Mutating a minibinder against a FlgD/Vpr Ig-like domain protein

The target is a FlgD/Vpr Ig-like domain-containing protein from a candidate division KSB1 bacterium.

Target sequence: MDFLTEHVAIVETERNENDYDALQLETYRGKSPRKPHQFILESVKPNPYHFTENSAGAIVHYELPENAVVSLELFDHTNRRVRLIASTINIAGRHTVQWDGRDDRGRVLSRGRYLLKFEAAGASGCICQATQPVMFIPPESCEV

Starting binder sequence: MKKIKKYIFIIPVDKDFKSKLQEAFKEIEKIIKENKFDIKPYATFVRYKGKKYLIIVLEKPIQ

The predicted pose of the binder on its target:
């Protein structure tokens, strides 16, 4: 496989309306008033995350010192990806995303420990990788 | 039928990644501005046969 170039491939394809259901919507927008000096992934809150249908979910804050591609993924204990939380390009600044306790198919996750993996690649070519554990507790988790 | 224009960047995460990504970002910003921010970006890191890649896709619906 030859992935060696920065060539832009322009592809026209027929779109199925369902093909967009998996995309995280993100747009490149105006500048942040304050520019962070380093990449940071802040602690997810709440953690442990006790799922309710009424909550805003788990909040993930991160900072970018420059315009960057950002990937936020959630993995289970077998190192399988269960949710793509964010996949986008952000301008430099502070960003907030939410995770609703659901996998990529919209199903509430099983009880357990998960790993949140943050990867960012800035316009300068700098890469940041960070992980943190997240404990998830579904609605029927109180058996004790 | 609806058509989607895709701009695809596949960048190996290797010793040349920094310069290649810098060049890609210049083109990405140009594409986003030229399309008046009517662009849906997607970006992910993948591993294929032991190597890591950054894949960036910019999608624009066209008529």
């Amino acid at each position: 496989m030859d992935f060696l170039t920065e060539h832009v491939a322009i592809v026209e394809t027929e779109r199925n309306e369902n093909d967009y259901d998996a995309l995280q919507l993100e747009t490149y927008r105006g500048k942040s008033p304050r520019k962070p000096h380093q990449f940071i992934l802040e602690s997810v809150k709440p953690n442990p995350y006790h799922f309710t249908e009424n909550s805003a979910g788990a909040i993930v804050h991160y900072e970018l010192p420059e315009n960057a591609v950002v990937s936020l993924e959630l993995f289970d204990h077998t190192n399988r990806r269960v949710r793509l939380i964010a996949s986008t390009i952000n301008i430099a600044g502070r960003h907030t995303v939410q995770w609703d306790g659901r996998d990529d198919r919209g199903r509430v996750l099983s009880r357990g420990r998960y790993l949140l993996k943050f990867e960012a690649a800035g316009a300068s070519g700098c890469i940041c990788q960070a992980t943190q554990p997240v404990m998830f507790i579904p609605p029927e988790s109180c058996e004790v | 039928m609806k058509k989607i224009k895709k701009y695809i960047f596949i960048i190996p995460v290797d010793k040349d990644f920094k310069s290649k990504l810098q060049e890609a970002f210049k083109e990405i910003e140009k594409i986003i501005k030229e399309n008046k921010f009517d662009i849906k970006p997607y970006a992910t890191f993948v591993r294929y046969k032991g190597k890591k890649y950054l894949i960036i896709v910019l999608e624009k619906p066209i008529q």

All the structures and outcomes here are model predictions, and none comes from an experiment.

1. Against the target, the Q22Y/P41Y mutant is predicted to perform far worse than the starting design, which remains the incumbent (the best design so far). Binder Q22, on the helix, hydrogen-bonds to the backbone of target S124, while binder P41, on strand 2, rests against target E26 and I89. The mutant cannot be placed reliably on the target. Bulky tyrosines may crowd either site, but their effects cannot be separated.

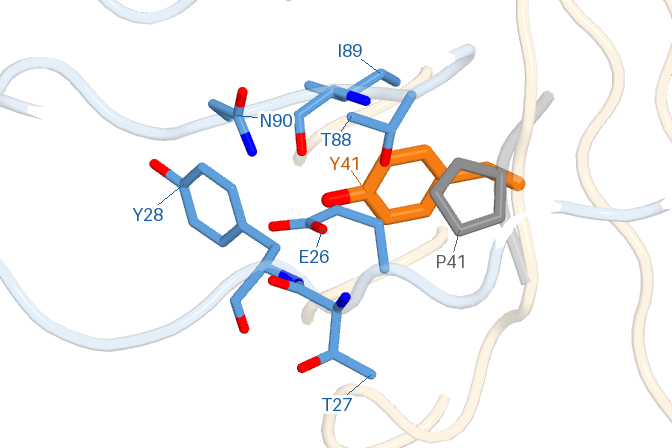
Binder P41Y overlaid on the earlier pose near target E26, Y28 and I89, with the old side chain gray, the new one orange and target residues blue. These views use one predicted model apiece and draw its polar contacts as dashes; some don't hold up in repeat predictions, and the text doesn't count them.

2. Following I4N and F25I, the modelled complex shows severely impaired binding. Binder I4, on strand 1, touches target R15, and the helix residue F25 spreads its ring across target N67, A68, V69, G122 and A123. No dependable binding mode emerges for the mutant. A smaller, branched isoleucine probably covers that patch poorly, though the polar asparagine could contribute too.

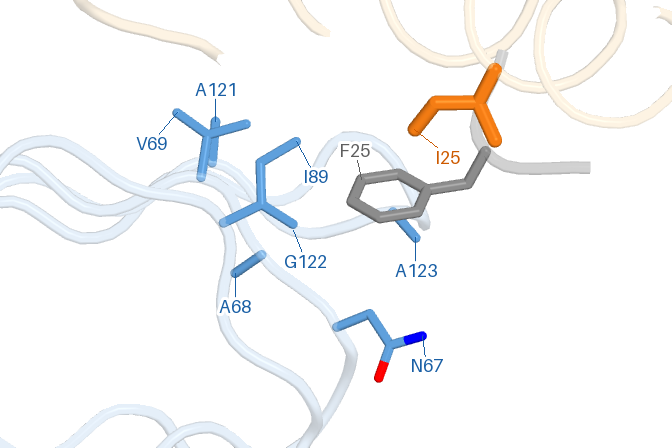
Binder F25I beside target N67, A68, V69, G122 and A123.

3. The combination of P12Y, K20Y and P61Y is likely a setback for predicted binding. Binder P12, on strand 1, lies against target F3, K20 on the helix just grazes target L4, and P61 on strand 3 has no regular partner. The mutant's placement is too uncertain to read contacts from. Losing two prolines may loosen the binder's backbone, but that is only a guess.

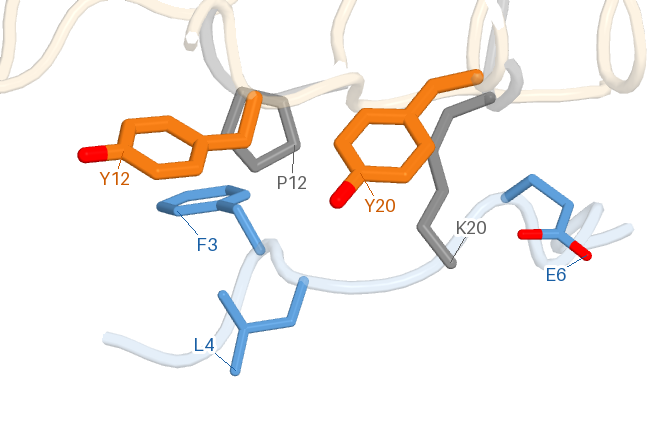
Binder K20Y and P12Y overlaid near target F3, L4 and E6.

4. Two mutations are made to the binder, M1F and Y48F, and the computed outcome is essentially no change. The binder's first residue leaves target E14 for I10 and E12, while position 48 on strand 2 stays out of the interface. The binder shifts, and its K2 and I4 form backbone hydrogen bonds with target V11 and A9. Lost contacts, including those to target R15 and L23, may offset these gains. Neither mutation is kept.

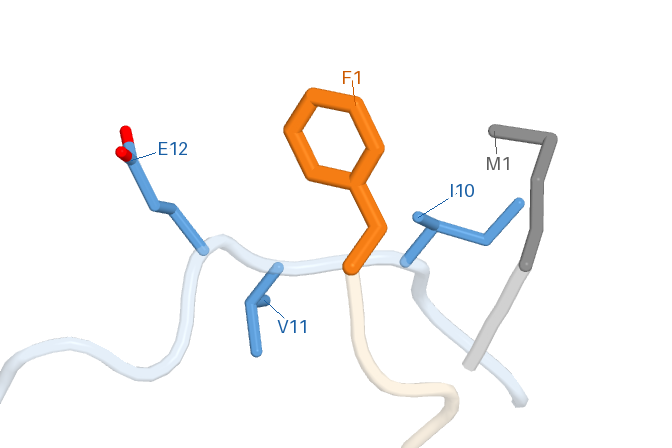
Binder M1F beside target I10, V11 and E12.

5. Judged against the incumbent, K5E with F9N confers no real change in predicted binding, so the starting design stays. These strand 1 residues give up their contacts with target I10 and V8, respectively. The binder moves, releasing target R15 and L23 and bringing its own I10 against target L4. Neither original side chain appears essential.

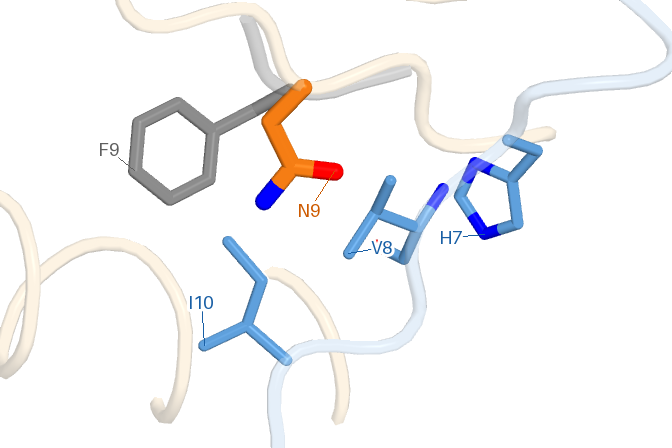
Binder F9N near target H7, V8 and I10.

6. The F9W/F45Y/I56W form is expected to bind far worse than the incumbent. Binder F9, F45 and I56, one on each strand, contact target V8, E119 and V69, respectively. With all three enlarged, the binder finds no convincing position. Tryptophan at 56 is a reasonable suspect, since binder F25, A43 and L54 already share target V69 and may leave little room.

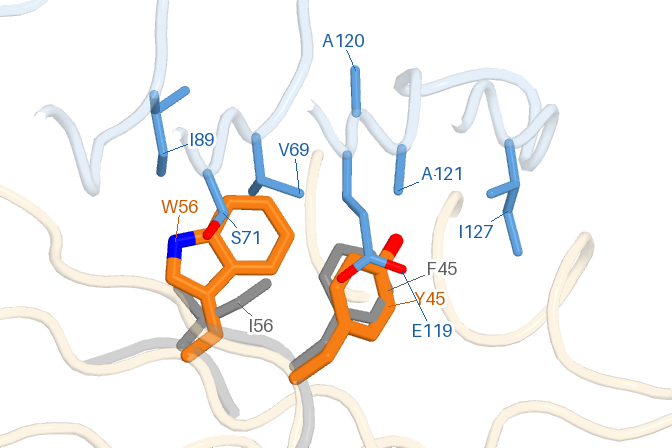
Binder F45Y and I56W overlaid near target V69, S71, E119 and I127.

7. Following I32F and A43V, the complex shows improved binding in the prediction, and this mutant becomes the incumbent. On strand 2, binder V43 keeps alanine's contact with target V69 and its backbone hydrogen bond to S87, and adds packing against S87 and T88. Valine suits a strand and plausibly fills spare space here. The pose adjusts, with helix position 32 moving from target Y28 to I89 and binder F37 also leaving Y28. Either mutation, or both, could supply the gain.

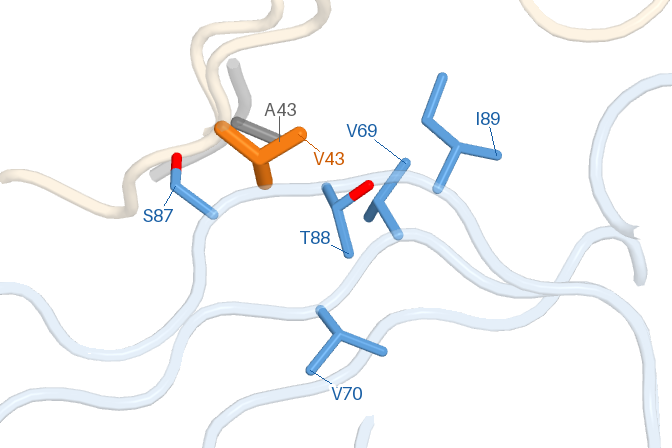
Binder A43V against target V69, V70, S87 and T88.

8. Introducing Q22Y, I28Y and K52Y is predicted to be a setback. Binder position 22 makes only glancing contact before and after. On the helix, binder Y28 keeps target I89 and also reaches V8, A9 and I10. On strand 3, Y52 replaces a salt bridge to target E119 with hydrogen bonds to E119 and Q129. The binder shifts and its F32 loses target I89. The new contacts may be worth less than the charge pair and packing they displace.

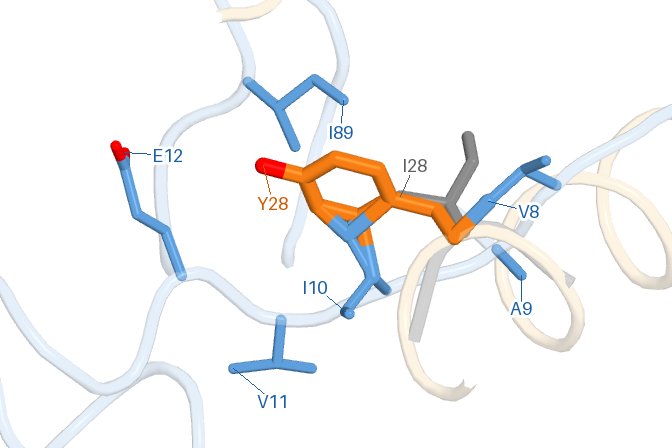
Binder I28Y among target V8, A9, I10 and I89.

9. Relative to the incumbent, K18R/Q22Y/I28V confers greatly diminished binding in the model. All three lie on the binder's helix, where K18 rests on target S124 and G125, Q22 brushes A123 and S124, and I28 meets I89. The mutant has no trustworthy pose. Q22Y has now appeared in three losing mutants, which suggests that a large ring fits poorly beside this target loop, although other mutations accompany it each time.

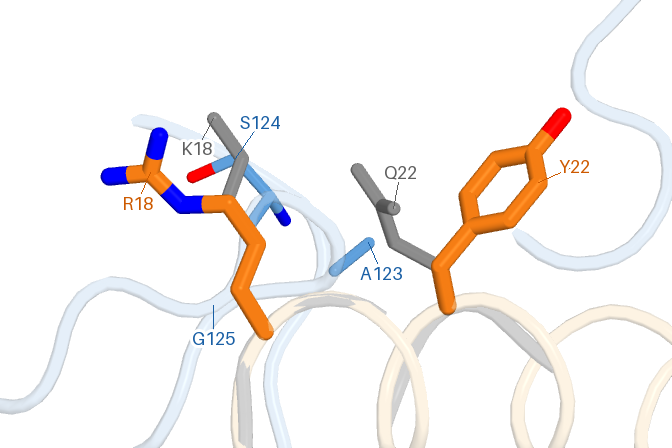
Binder K18R and Q22Y overlaid near target A123, S124 and G125.

10. The binder receives E29D and F37Y, and predicted binding stays about level. On the helix, E29 has no persistent partner in this incumbent, and the shorter aspartate only skims target Y28. In the loop after the helix, Y37 gains contact with that same tyrosine, as does binder F32 once the pose shifts. Recovering target Y28 apparently buys little, and the incumbent stands.

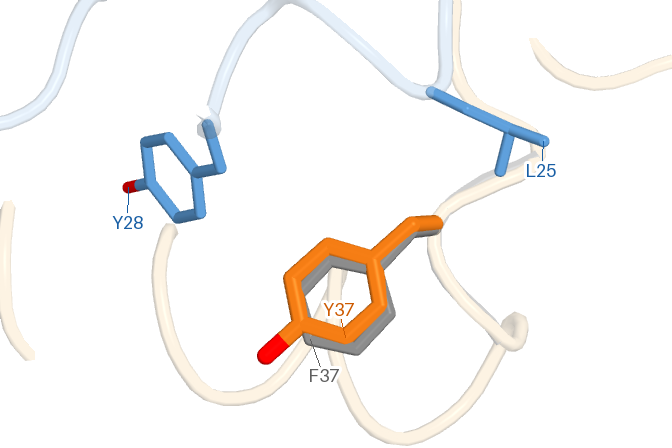
Binder F37Y beside target L25 and Y28.

11. Against the target, the K18T/F25I form is computed to perform far worse than the incumbent. Binder K18 lies along target S124 and G125, and F25 covers N67, A68, V69 and A123. As with the earlier F25I mutant, no reliable complex results, so the shared loss of the ring is the simplest explanation. Both replacements also branch at the beta carbon, which tends to destabilize a helix.

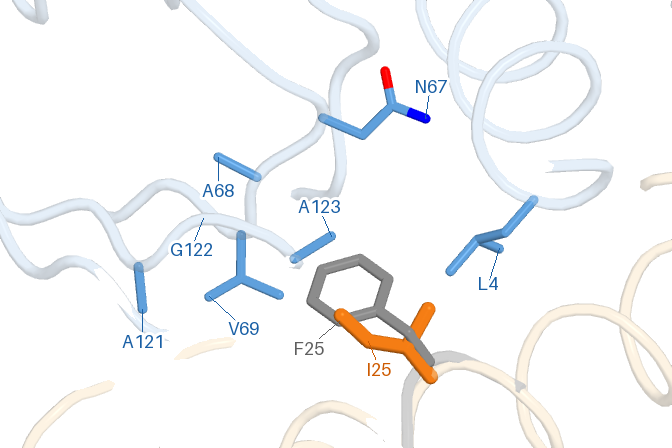
Binder F25I overlaid near target N67, A68, V69 and A123.

12. Following S19K and L21F, the modelled complex shows greatly improved binding, and both helix mutations are carried forward. Binder L21 touches only target A121, whereas F21 spans V69, A121 and G122. Nearby, binder F25 picks up target I89 as binder I28 loses it, and binder E29 hydrogen-bonds to target N67. Position 19 stays clear of the target with either residue. The likelier cause is therefore the new ring covering small nonpolar residues, though it is not tested alone.

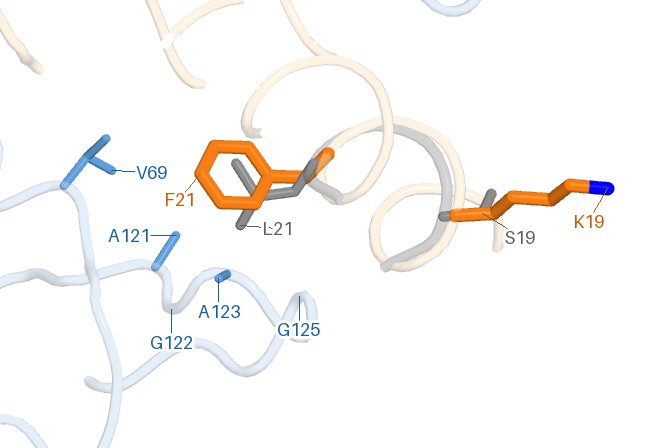
Binder L21F and S19K, with target V69, A121, G122 and A123.

13. Together, F17Y, E29N and E59M are likely a large setback for predicted binding. On the helix, binder F17 contacts target A121, G125 and I127, and tyrosine loses A121. Binder N29 gives up glutamate's hydrogen bond to target N67 and its contact with Y28, while M59 on strand 3 cannot keep the salt bridge to target R15. The pose also moves, so several losses could share the blame.

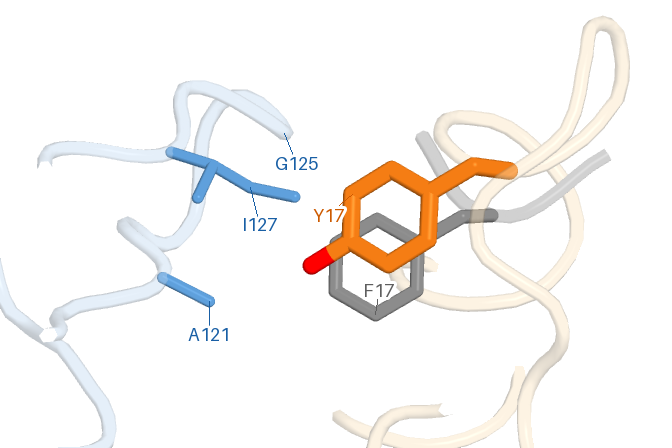
Binder F17Y beside target A121, G125 and I127.

14. The mutations I4H, K6F and P61I are made, and the expected outcome for binding is little or no change. Binder I4 and K6 make backbone hydrogen bonds with target T13 and V11. In the shifted mutant, H4 only brushes T13, F6 has no lasting contact, and position 61 remains unengaged. Binder E59 also loses its salt bridge to target R15. The contacts do not explain why this costs so little, and the incumbent is retained.

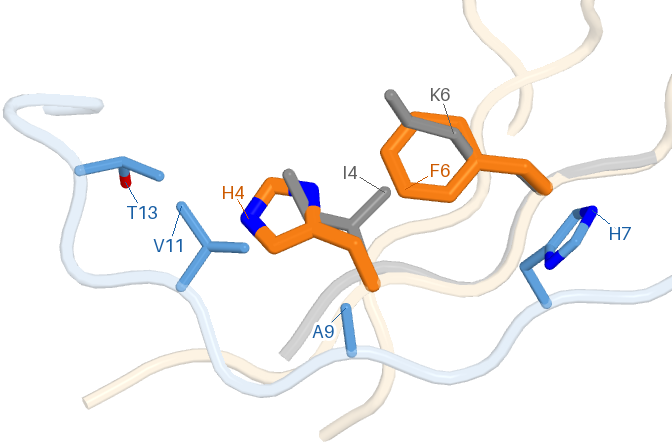
Binder K6F and I4H near target A9, V11 and T13.

15. Judged against the incumbent, F17Y with F37A confers much weaker predicted binding. Binder Y17 again keeps target G125 and I127 but loses A121, and alanine at 37 removes a contact that this incumbent makes with target Y28. Binder V43 also loses its packing against target S87 and T88. The repeated pattern at 17 hints that a hydroxyl is unwelcome on this nonpolar patch, though F37A may add to the damage.

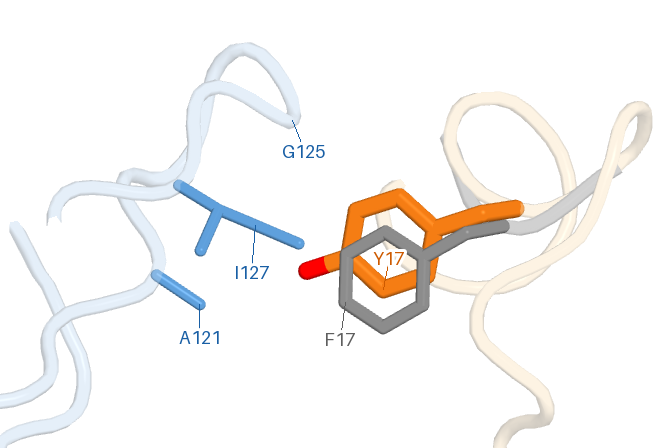
Binder F17Y with target A121, G125 and I127.

16. The I4F/I11L/D38K mutant is predicted to perform better than the incumbent and replaces it. On strand 1, binder F4 still lies against target R15, although the backbone hydrogen bond to T13 goes, and L11 gains a light touch on target L4. Loop position 38 makes no regular contact either way, while binder P41 gains target L23. An aromatic ring can pair well with arginine, and lysine may suit the target's acidic N-terminal stretch, but the contacts do not settle which matters.

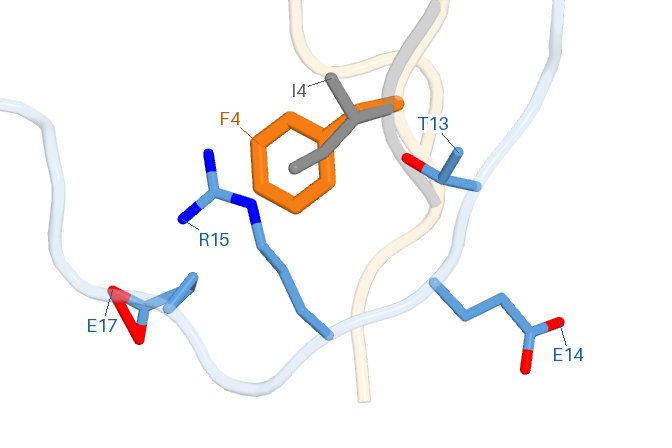
Binder I4F beside target T13, E14, R15 and E17.

17. Following I8T, F17Y and I62W, the computed complex shows sharply impaired binding. Binder position 8 on strand 1 has only faint contacts in either form, and position 62 on strand 3 loses a marginal one with target E12. Binder Y17 once more loses target A121, and the hydrogen bond from binder T44 to target E73 disappears. Three large declines with different companions make F17Y the probable cause.

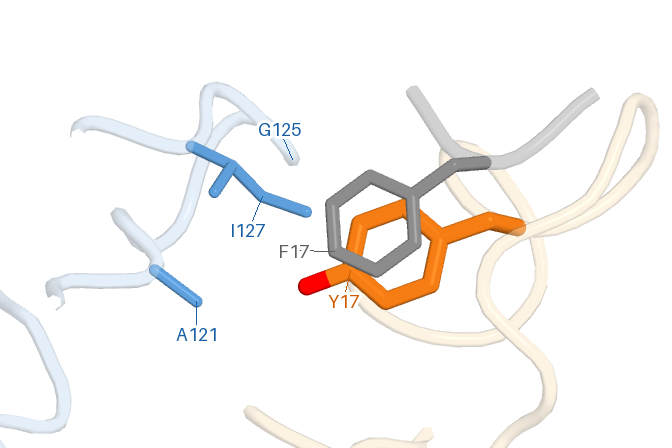
Binder F17Y near target A121, G125 and I127.

18. M1S with I10T and V57T is likely a wash for predicted binding, and none is kept. Binder S1 trades contact with target E14 for a hydrogen bond to E12, and binder T10 trades packing against target F3 for a backbone hydrogen bond to it. Position 57 on strand 3 stays off the target. Binder K2 and F4 gain backbone hydrogen bonds to target V11 and A9, as those positions do in mutant 4, again without net benefit.

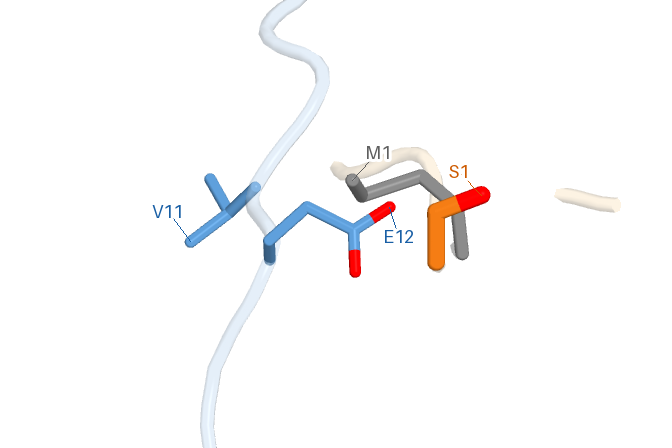
Binder M1S beside target V11 and E12.

The best design overall is mutant 16, which is predicted to bind far better than the start. It carries I4F, I11L, S19K, L21F, I32F, D38K and A43V.

Final binder sequence: MKKFKKYIFILPVDKDFKKKFQEAFKEIEKIFKENKFKIKPYVTFVRYKGKKYLIIVLEKPIQ

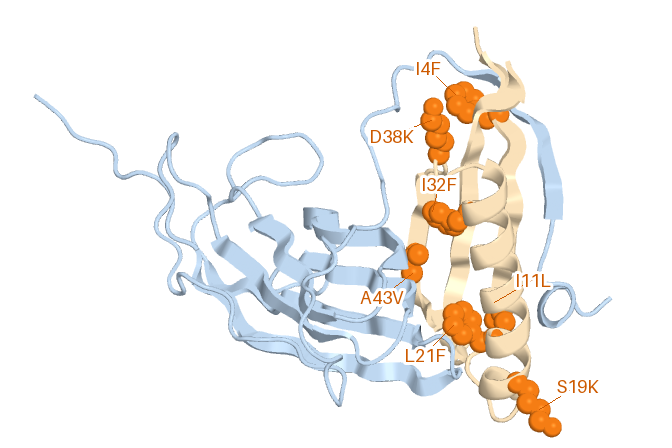
The final complex, with the target pale blue, the binder pale orange and side chains that differ from the start as orange spheres.

The predictions favor a binder helix with phenylalanines at 17, 21, 25 and 32, covering target V69, I89 and the stretch from A121 to I127. Beside it, they favor modest hydrophobic residues on the strands: binder V43 against target V69, S87 and T88, with L54 and I56 also on V69. The best design keeps polar contacts around this core, including hydrogen bonds from binder Q22 and E29 to target S124 and N67, and salt bridges from binder K52 and E59 to target E119 and R15.

The predictions argue most consistently against tyrosine at binder 17 or 22 and isoleucine at 25, and more tentatively against large aromatics at 41 or 56, though all of these are tested alongside other mutations. Much of the binder's first strand tolerates varied side chains, and extra backbone hydrogen bonds there bring no clear gain. What this target appears to reward most is close nonpolar packing around its V69 and A121.